The binder covers a patch made of one helix, neighboring strands and adjoining loops, where aromatic side chains lie beside positively charged ones. This surface belongs to a Mov34/MPN/PAD-1 family protein from Clostridium, and the 64-residue minibinder meets it mainly with two helices. All structures and binding effects described here are predicted by computation, not measured in a laboratory.

Target sequence: MSITIDLENKKIKIEDSVINLMNSYKQVHEEDCEAGGILIGRENIDTGNVIIEYATEPCKKDKRERNYFHRKDKKHIEVYNNLYKKHNSIYAYIGEWHTHPEDYPTYSYIDINNWRRITRINSDKKKIYYHVIVGNKDLRIWEYNVKQIKRVY

Starting binder: MKLKIKKKEKEKYLESLFSAIDILFDLAEENGDEEFLKNPKNDAILKRISSMMQALEDMEEVED

A model of the two together, with the target as the first chain:
Amino acid sequence: MSITIDLENKKIKIEDSVINLMNSYKQVHEEDCEAGGILIGRENIDTGNVIIEYATEPCKKDKRERNYFHRKDKKHIEVYNNLYKKHNSIYAYIGEWHTHPEDYPTYSYIDINNWRRITRINSDKKKIYYHVIVGNKDLRIWEYNVKQIKRVY
Amino acid sequence: MKLKIKKKEKEKYLESLFSAIDILFDLAEENGDEEFLKNPKNDAILKRISSMMQALEDMEEVED
């Protein structure tokens, strides 16, 4: 099932294929490490509407531990670049996703710092990013910009 | 019984706590990130601030 989030002035949609992919990495077994990647989709700059259509998966150079995921592999960005070129530049970098081993996930200060560093690279300080954390019983989504973090799902 | 908070106040307080974390990480970058976070006192402070943010998110919103 896709997720649709009705915010006051905009809608955010996550395609079912993206949800299924992220859920396939749930840390249901004791030995499972955190997984993650970037979120790619279409963004209407006039309305703020977003459709998240792709997620990248863990790559060989990423650092993965039971309670830690660090996206290091350049393949994540290569996937984005290929989609961007293939589809006439309609796709944008939307944000990141990763798993947590607990049932009902929430961000850590480490997650906040990672999200903060991403926003500081971007020249458009008004851009809003969407971050997904997948737990074993719940999936949660936050909006993030330079000034604030806000749970939307 | 959950505590109740107006939506506008919740957003304001979350913004203030986020700013506190942001300031601490700015200072860490100026002094070396790895050494800053390895200090248990700094780790505990950052954990406390993020826990306060989570507690605010869990509060029941009431109309402004």

Each candidate makes one swap in the reference, the best design so far, which at first is the starting binder.

## Glutamate 11

In the binder's first helix, E11 forms a salt bridge with the target's K150. True or false: E to M at position 11 weakens predicted binding.

False; it barely shifts, and the reference stays. M11 only grazes the target's Q148, so the salt bridge appears dispensable.

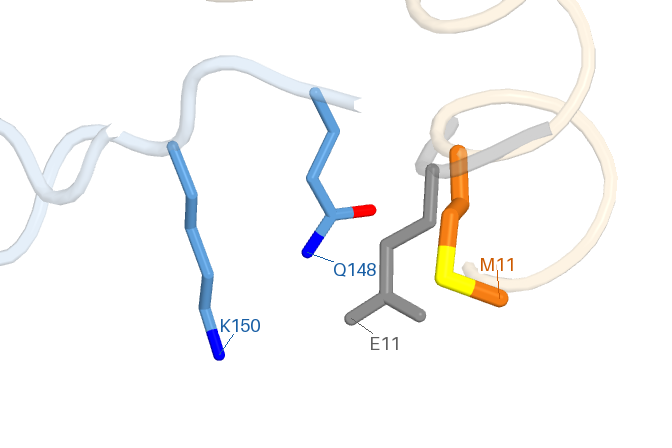
E to M at position 11, with the old side chain in gray, the new one in orange, and target residues Q148 and K150 in blue. Here and below, any dashes link polar atoms that lie close in one sampled model; some don't hold up in repeat predictions, and the text doesn't count them.

## Glutamine 54

In the binder's second helix, Q54 rests against the target's T106 and hydrogen-bonds to its backbone at Y107. What does Q to N at position 54 do to the predicted strength of the complex?

It strengthens it, and this candidate becomes the reference. N54 keeps both contacts and adds a hydrogen bond to T106. The shorter amide probably fits this target loop more closely.

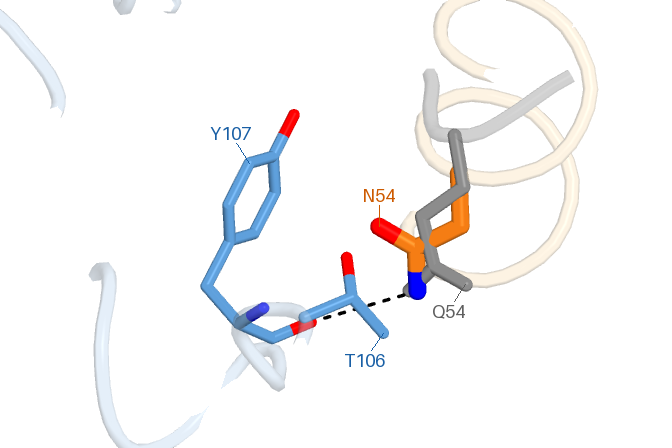
Q to N at position 54, beside target residues T106 and Y107.

## Leucine 46

The binder's L46, in the second helix, lies against the target's Y109. Does L to K at position 46 compromise predicted binding?

Yes, severely, and the swap is dropped. The model finds no reliable placement for this candidate, so its contacts are unknown. A charged group may be poorly tolerated where leucine offers the ring a nonpolar surface.

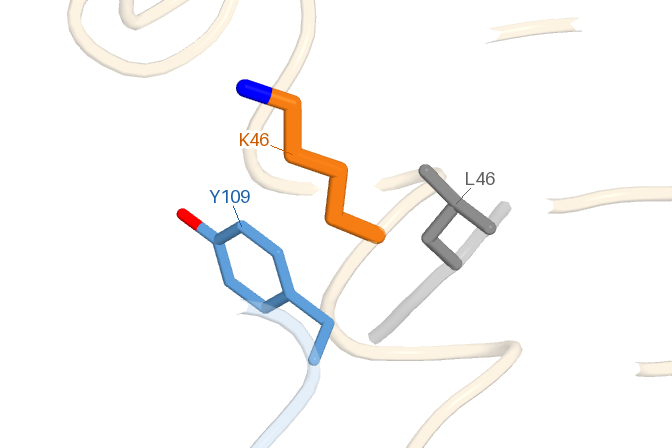
L to K at position 46, beside target residue Y109.

## Glutamate 57

E57, in the binder's second helix, leans on the target's Y107 and hydrogen-bonds to it and to W142. In the model, does E to D at position 57 tighten or loosen the complex?

It tightens it, giving a new reference. D57 keeps the W142 bond and trades Y107 for contact with the target's R151. The binder's N54 settles against Y107 and loses its T106 hydrogen bond. The two shorter side chains may fit well together.

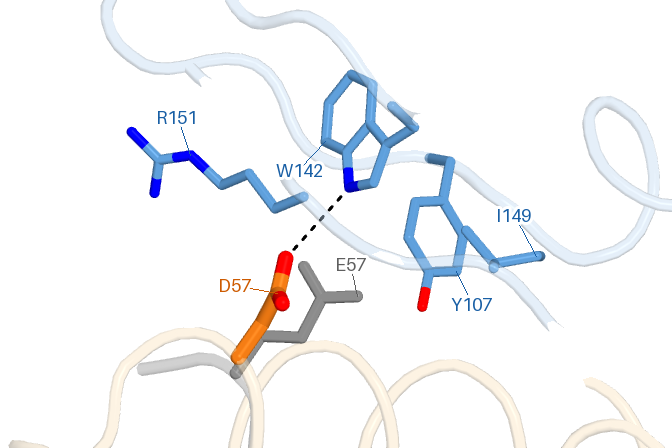
E to D at position 57, with target residues Y107, W142, I149 and R151.

## Phenylalanine 36

F36, in a binder loop, makes no lasting contact with the target. True or false: F to R at position 36 weakens predicted binding.

True, and by a lot, so F36 stays. The binder's N39 and P40 now reach the target's Y109 and I110, respectively. Its D43 switches to a backbone hydrogen bond with Y109, and its F18 leaves the target's V146. These indirect shifts suggest that F36 supports the binder's own fold.

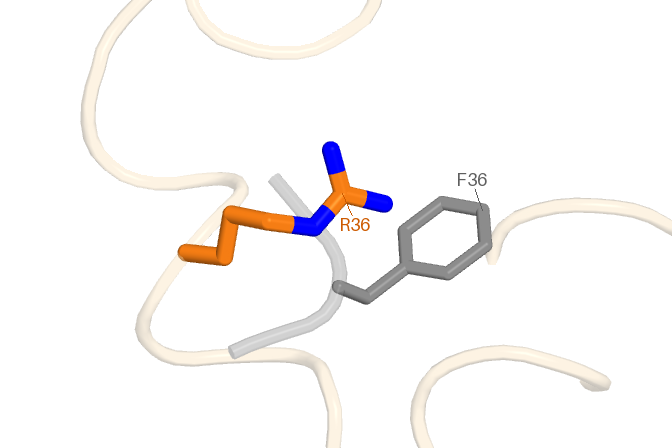
F to R at position 36, with the old binder overlaid on the new pose and no target residue near enough to draw.

## Aspartate 22

D22, in the binder's first helix, forms salt bridges with the target's R116 and R120. What does D to Q at position 22 do to the computed strength of the complex?

It strengthens it, and Q22 joins N54 and D57 in the reference. Glutamine gives up the salt bridges and hydrogen-bonds to the target's backbone at V146, a residue the binder's F18 stops touching. With the binder's D26 and E29 nearby, another acid may crowd in too much negative charge.

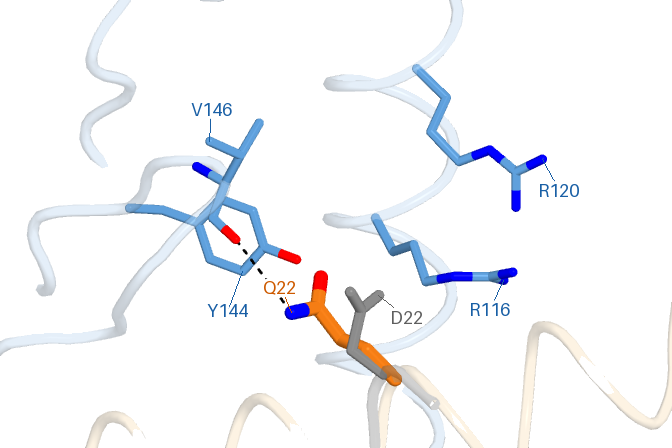
D to Q at position 22, with target residues R116, R120, Y144 and V146.

## Glutamate 15

E15, in the binder's first helix, just brushes the target's K147. Is predicted binding compromised by E to R at position 15?

No, it holds about level, and the reference stays. R15 skims the target's K147 and Q148, probably too lightly for its charge to matter. The binder's F18 regains the target's V146, while Q22 moves its hydrogen bond to the target's R116.

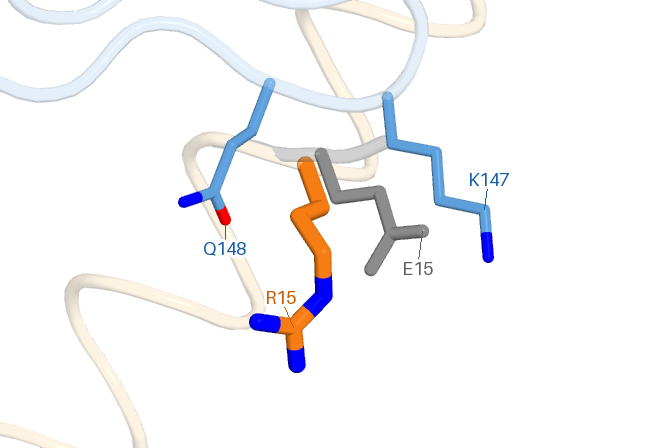
E to R at position 15, beside target residues K147 and Q148.

## Aspartate 43

D43, in the binder's second helix, sits against the target's Y109 and hydrogen-bonds to it. Does D to K at position 43 tighten or loosen the modelled complex?

Neither, so D43 remains. K43 still lies against Y109 without the hydrogen bond, suggesting that side-chain contact is enough. The binder's F18 regains the target's V146, and Q22 redirects its hydrogen bond to the target's Y144.

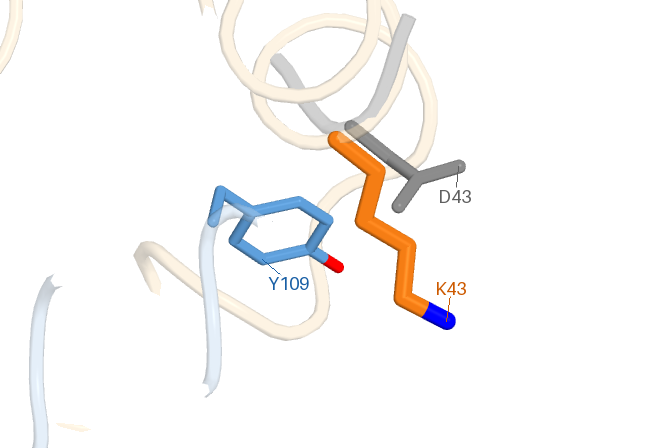
D to K at position 43, beside target residue Y109.

## Aspartate 57

The binder's D57 hydrogen-bonds to the target's W142 and touches its R151. What does D to E at position 57 do to the predicted strength of the complex?

Nothing notable, and the reference keeps D57. E57 recovers its contacts with the target's Y107, and the binder's N54 trades packing against Y107 for its earlier T106 hydrogen bond. Undoing an apparent gain thus costs little. The contacts do not explain this mismatch, which leaves aspartate's advantage uncertain.

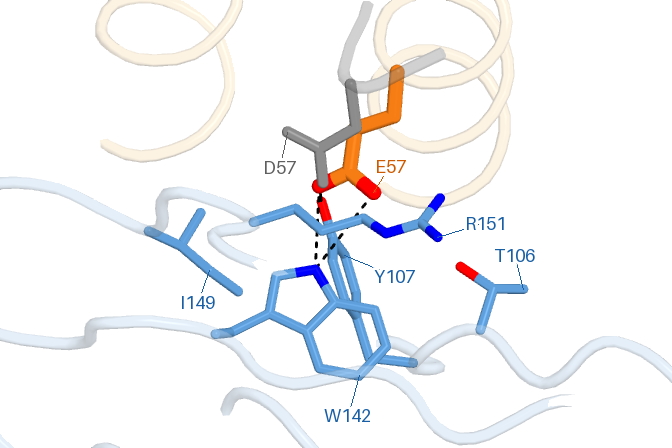
D to E at position 57, with target residues T106, Y107, W142, I149 and R151.

## Leucine 37

L37, in the binder's loop, lightly touches the target's Y109 and N113. True or false: L to F at position 37 is predicted to make a weaker binder.

False; modelled binding hardly moves, and L37 stays. F37 meets Y109 more fully and the binder's D33 gains a salt bridge with the target's R117, but these added contacts seem to contribute little.

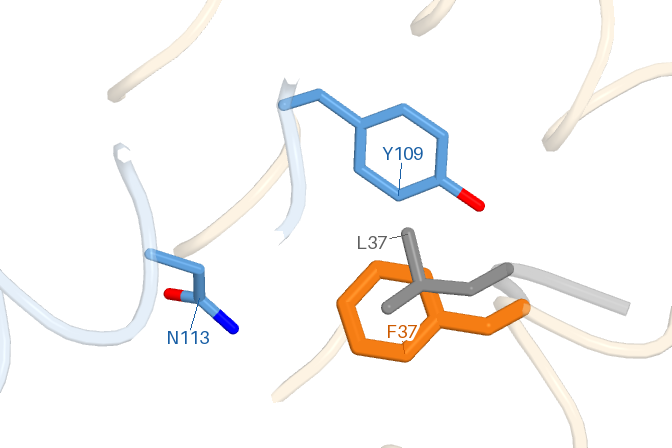
L to F at position 37, beside target residues Y109 and N113.

## Phenylalanine 25

F25, in the binder's first helix, lies across Y109, N113 and R116 of the target's helix. What does F to D at position 25 do to the computed strength of the complex?

It weakens it greatly, and the swap is discarded. D25 touches N113 and forms a salt bridge with R116, but loses Y109. The binder's E29 loses its own bridge to R116, while its Q22 and S50 pick up the target's R116 and S108. A small acid apparently cannot replace the ring's broad nonpolar face.

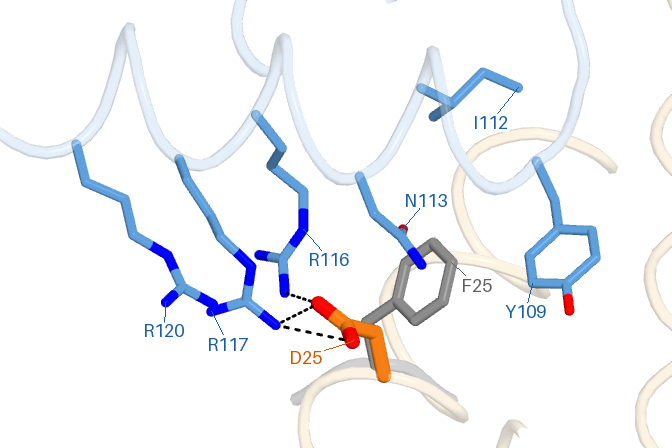
F to D at position 25, with target residues including Y109, N113 and R116.

## Glutamate 29

E29, in the binder's first helix, forms salt bridges with the target's R116 and R120. Does E to P at position 29 compromise predicted binding?

Yes, so E29 is kept. P29 has no stable target contact, although the binder's D33 gains a salt bridge with the target's R117. The lost charge pairs and proline's tendency to break helices could both contribute.

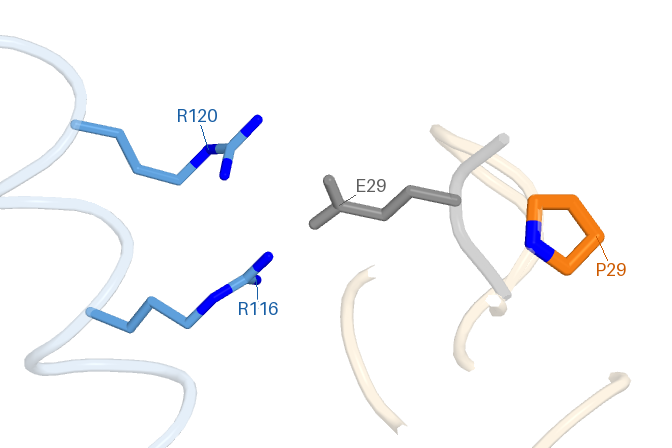
E to P at position 29, beside target residues R116 and R120.

## Glutamine 22

The binder's Q22 hydrogen-bonds to the target's backbone at V146. In the model, does Q to V at position 22 tighten or loosen the complex?

Neither, and Q22 stays. V22 rests against the target's R116. The binder's E15 gains a salt bridge with the target's K147, while its F18, I21 and E29 lose the target's Y144, Y109 and R120, respectively. Since valine does as well without the hydrogen bond, the earlier gain here probably comes from removing aspartate.

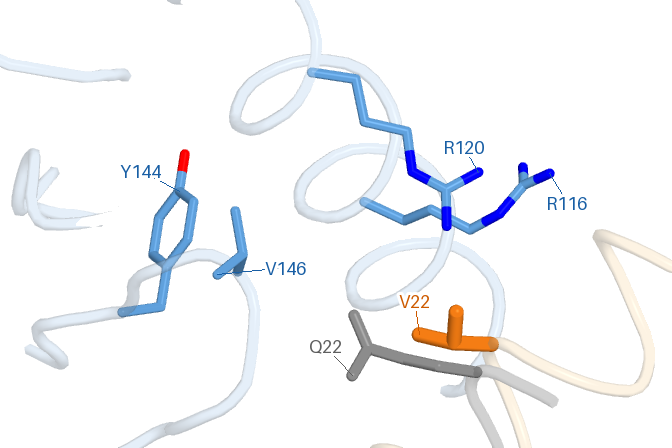
Q to V at position 22, with target residues R116, R120, Y144 and V146.

## Phenylalanine 18

F18, in the binder's first helix, nestles among the target's I112, Y144, K147, Q148 and I149. True or false: F to M at position 18 weakens predicted binding.

False; it is much the same, and the reference stands. M18 retains Y144, Q148 and I149, and the binder's Q22 adds a hydrogen bond to Y144. A flexible nonpolar chain seems an adequate substitute for this ring.

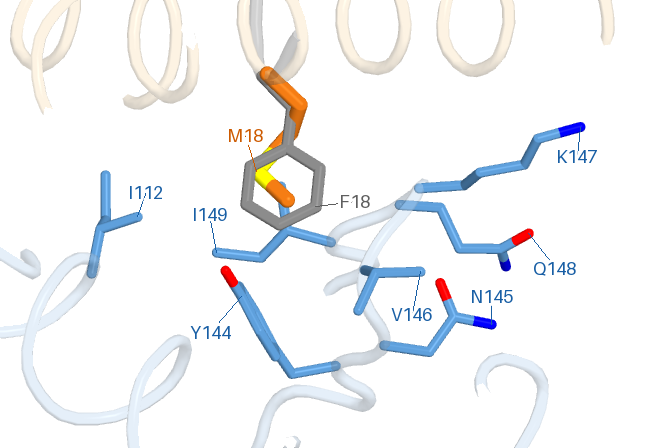
F to M at position 18, with target residues including I112, Y144, K147, Q148 and I149.

## Aspartate 43 again

The binder's D43 still touches and hydrogen-bonds to the target's Y109. What does D to G at position 43 do to the predicted strength of the complex?

It weakens it, and D43 is retained. G43 scarcely reaches Y109. Because lysine is tolerated here, the likely cost is lost side-chain contact or a floppier helix, rather than lost charge.

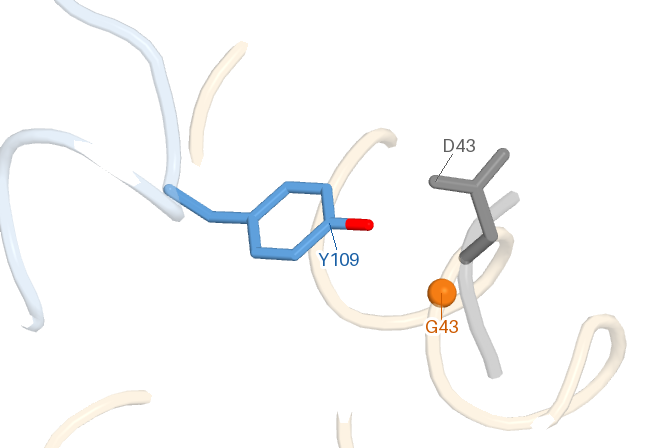
D to G at position 43, beside target residue Y109.

## Lysine 47

K47, in the binder's second helix, runs alongside the target's Y109. Is predicted binding compromised by K to F at position 47?

Yes, and the reference keeps K47. F47 also lies against Y109, so the contacts leave this loss unexplained.

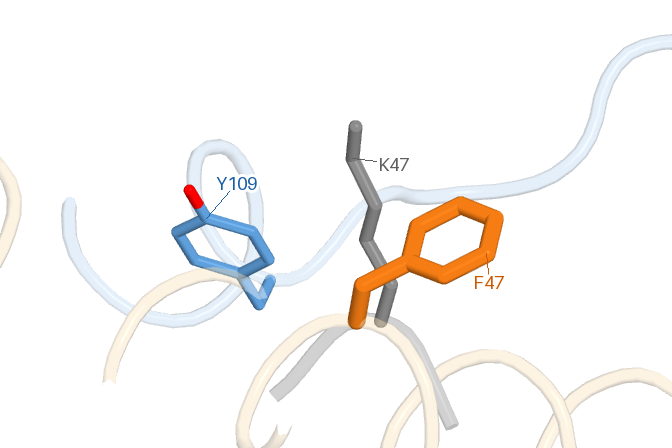
K to F at position 47, beside target residue Y109.

## What the target wants

The best design combines Q to N at position 54, E to D at position 57 and D to Q at position 22. It is predicted to bind far better than the starting binder, and its interface is modelled with confidence.

Final binder: MKLKIKKKEKEKYLESLFSAIQILFDLAEENGDEEFLKNPKNDAILKRISSMMNALDDMEEVED

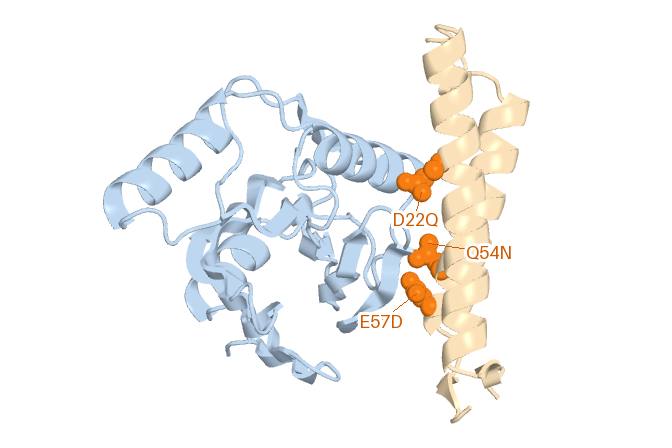
The whole final complex, with the target in pale blue, the binder in pale orange and the side chains that differ from the start as orange spheres.

The predictions favor a binder that surrounds the target's Y109, with nonpolar F25 and L46, lysine rather than phenylalanine at 47, and a side chain at 43, where either charge serves. Binder position 18 accepts a large nonpolar residue, F or M, against the target's strands. Near the target's R116 and R120, the favored arrangement keeps the binder's acidic E29 and puts a neutral residue at 22. Asparagine suits binder position 54, beside the target's T106 and Y107, and either acid at 57 reaches the target's W142, with an uncertain edge for aspartate.

Binder positions 11, 15 and 37 tolerate the swaps tried. The predictions argue against charged replacements for F25, L46 or F36, even though F36 has no lasting target contact, and against proline at 29 or glycine at 43 within the helices.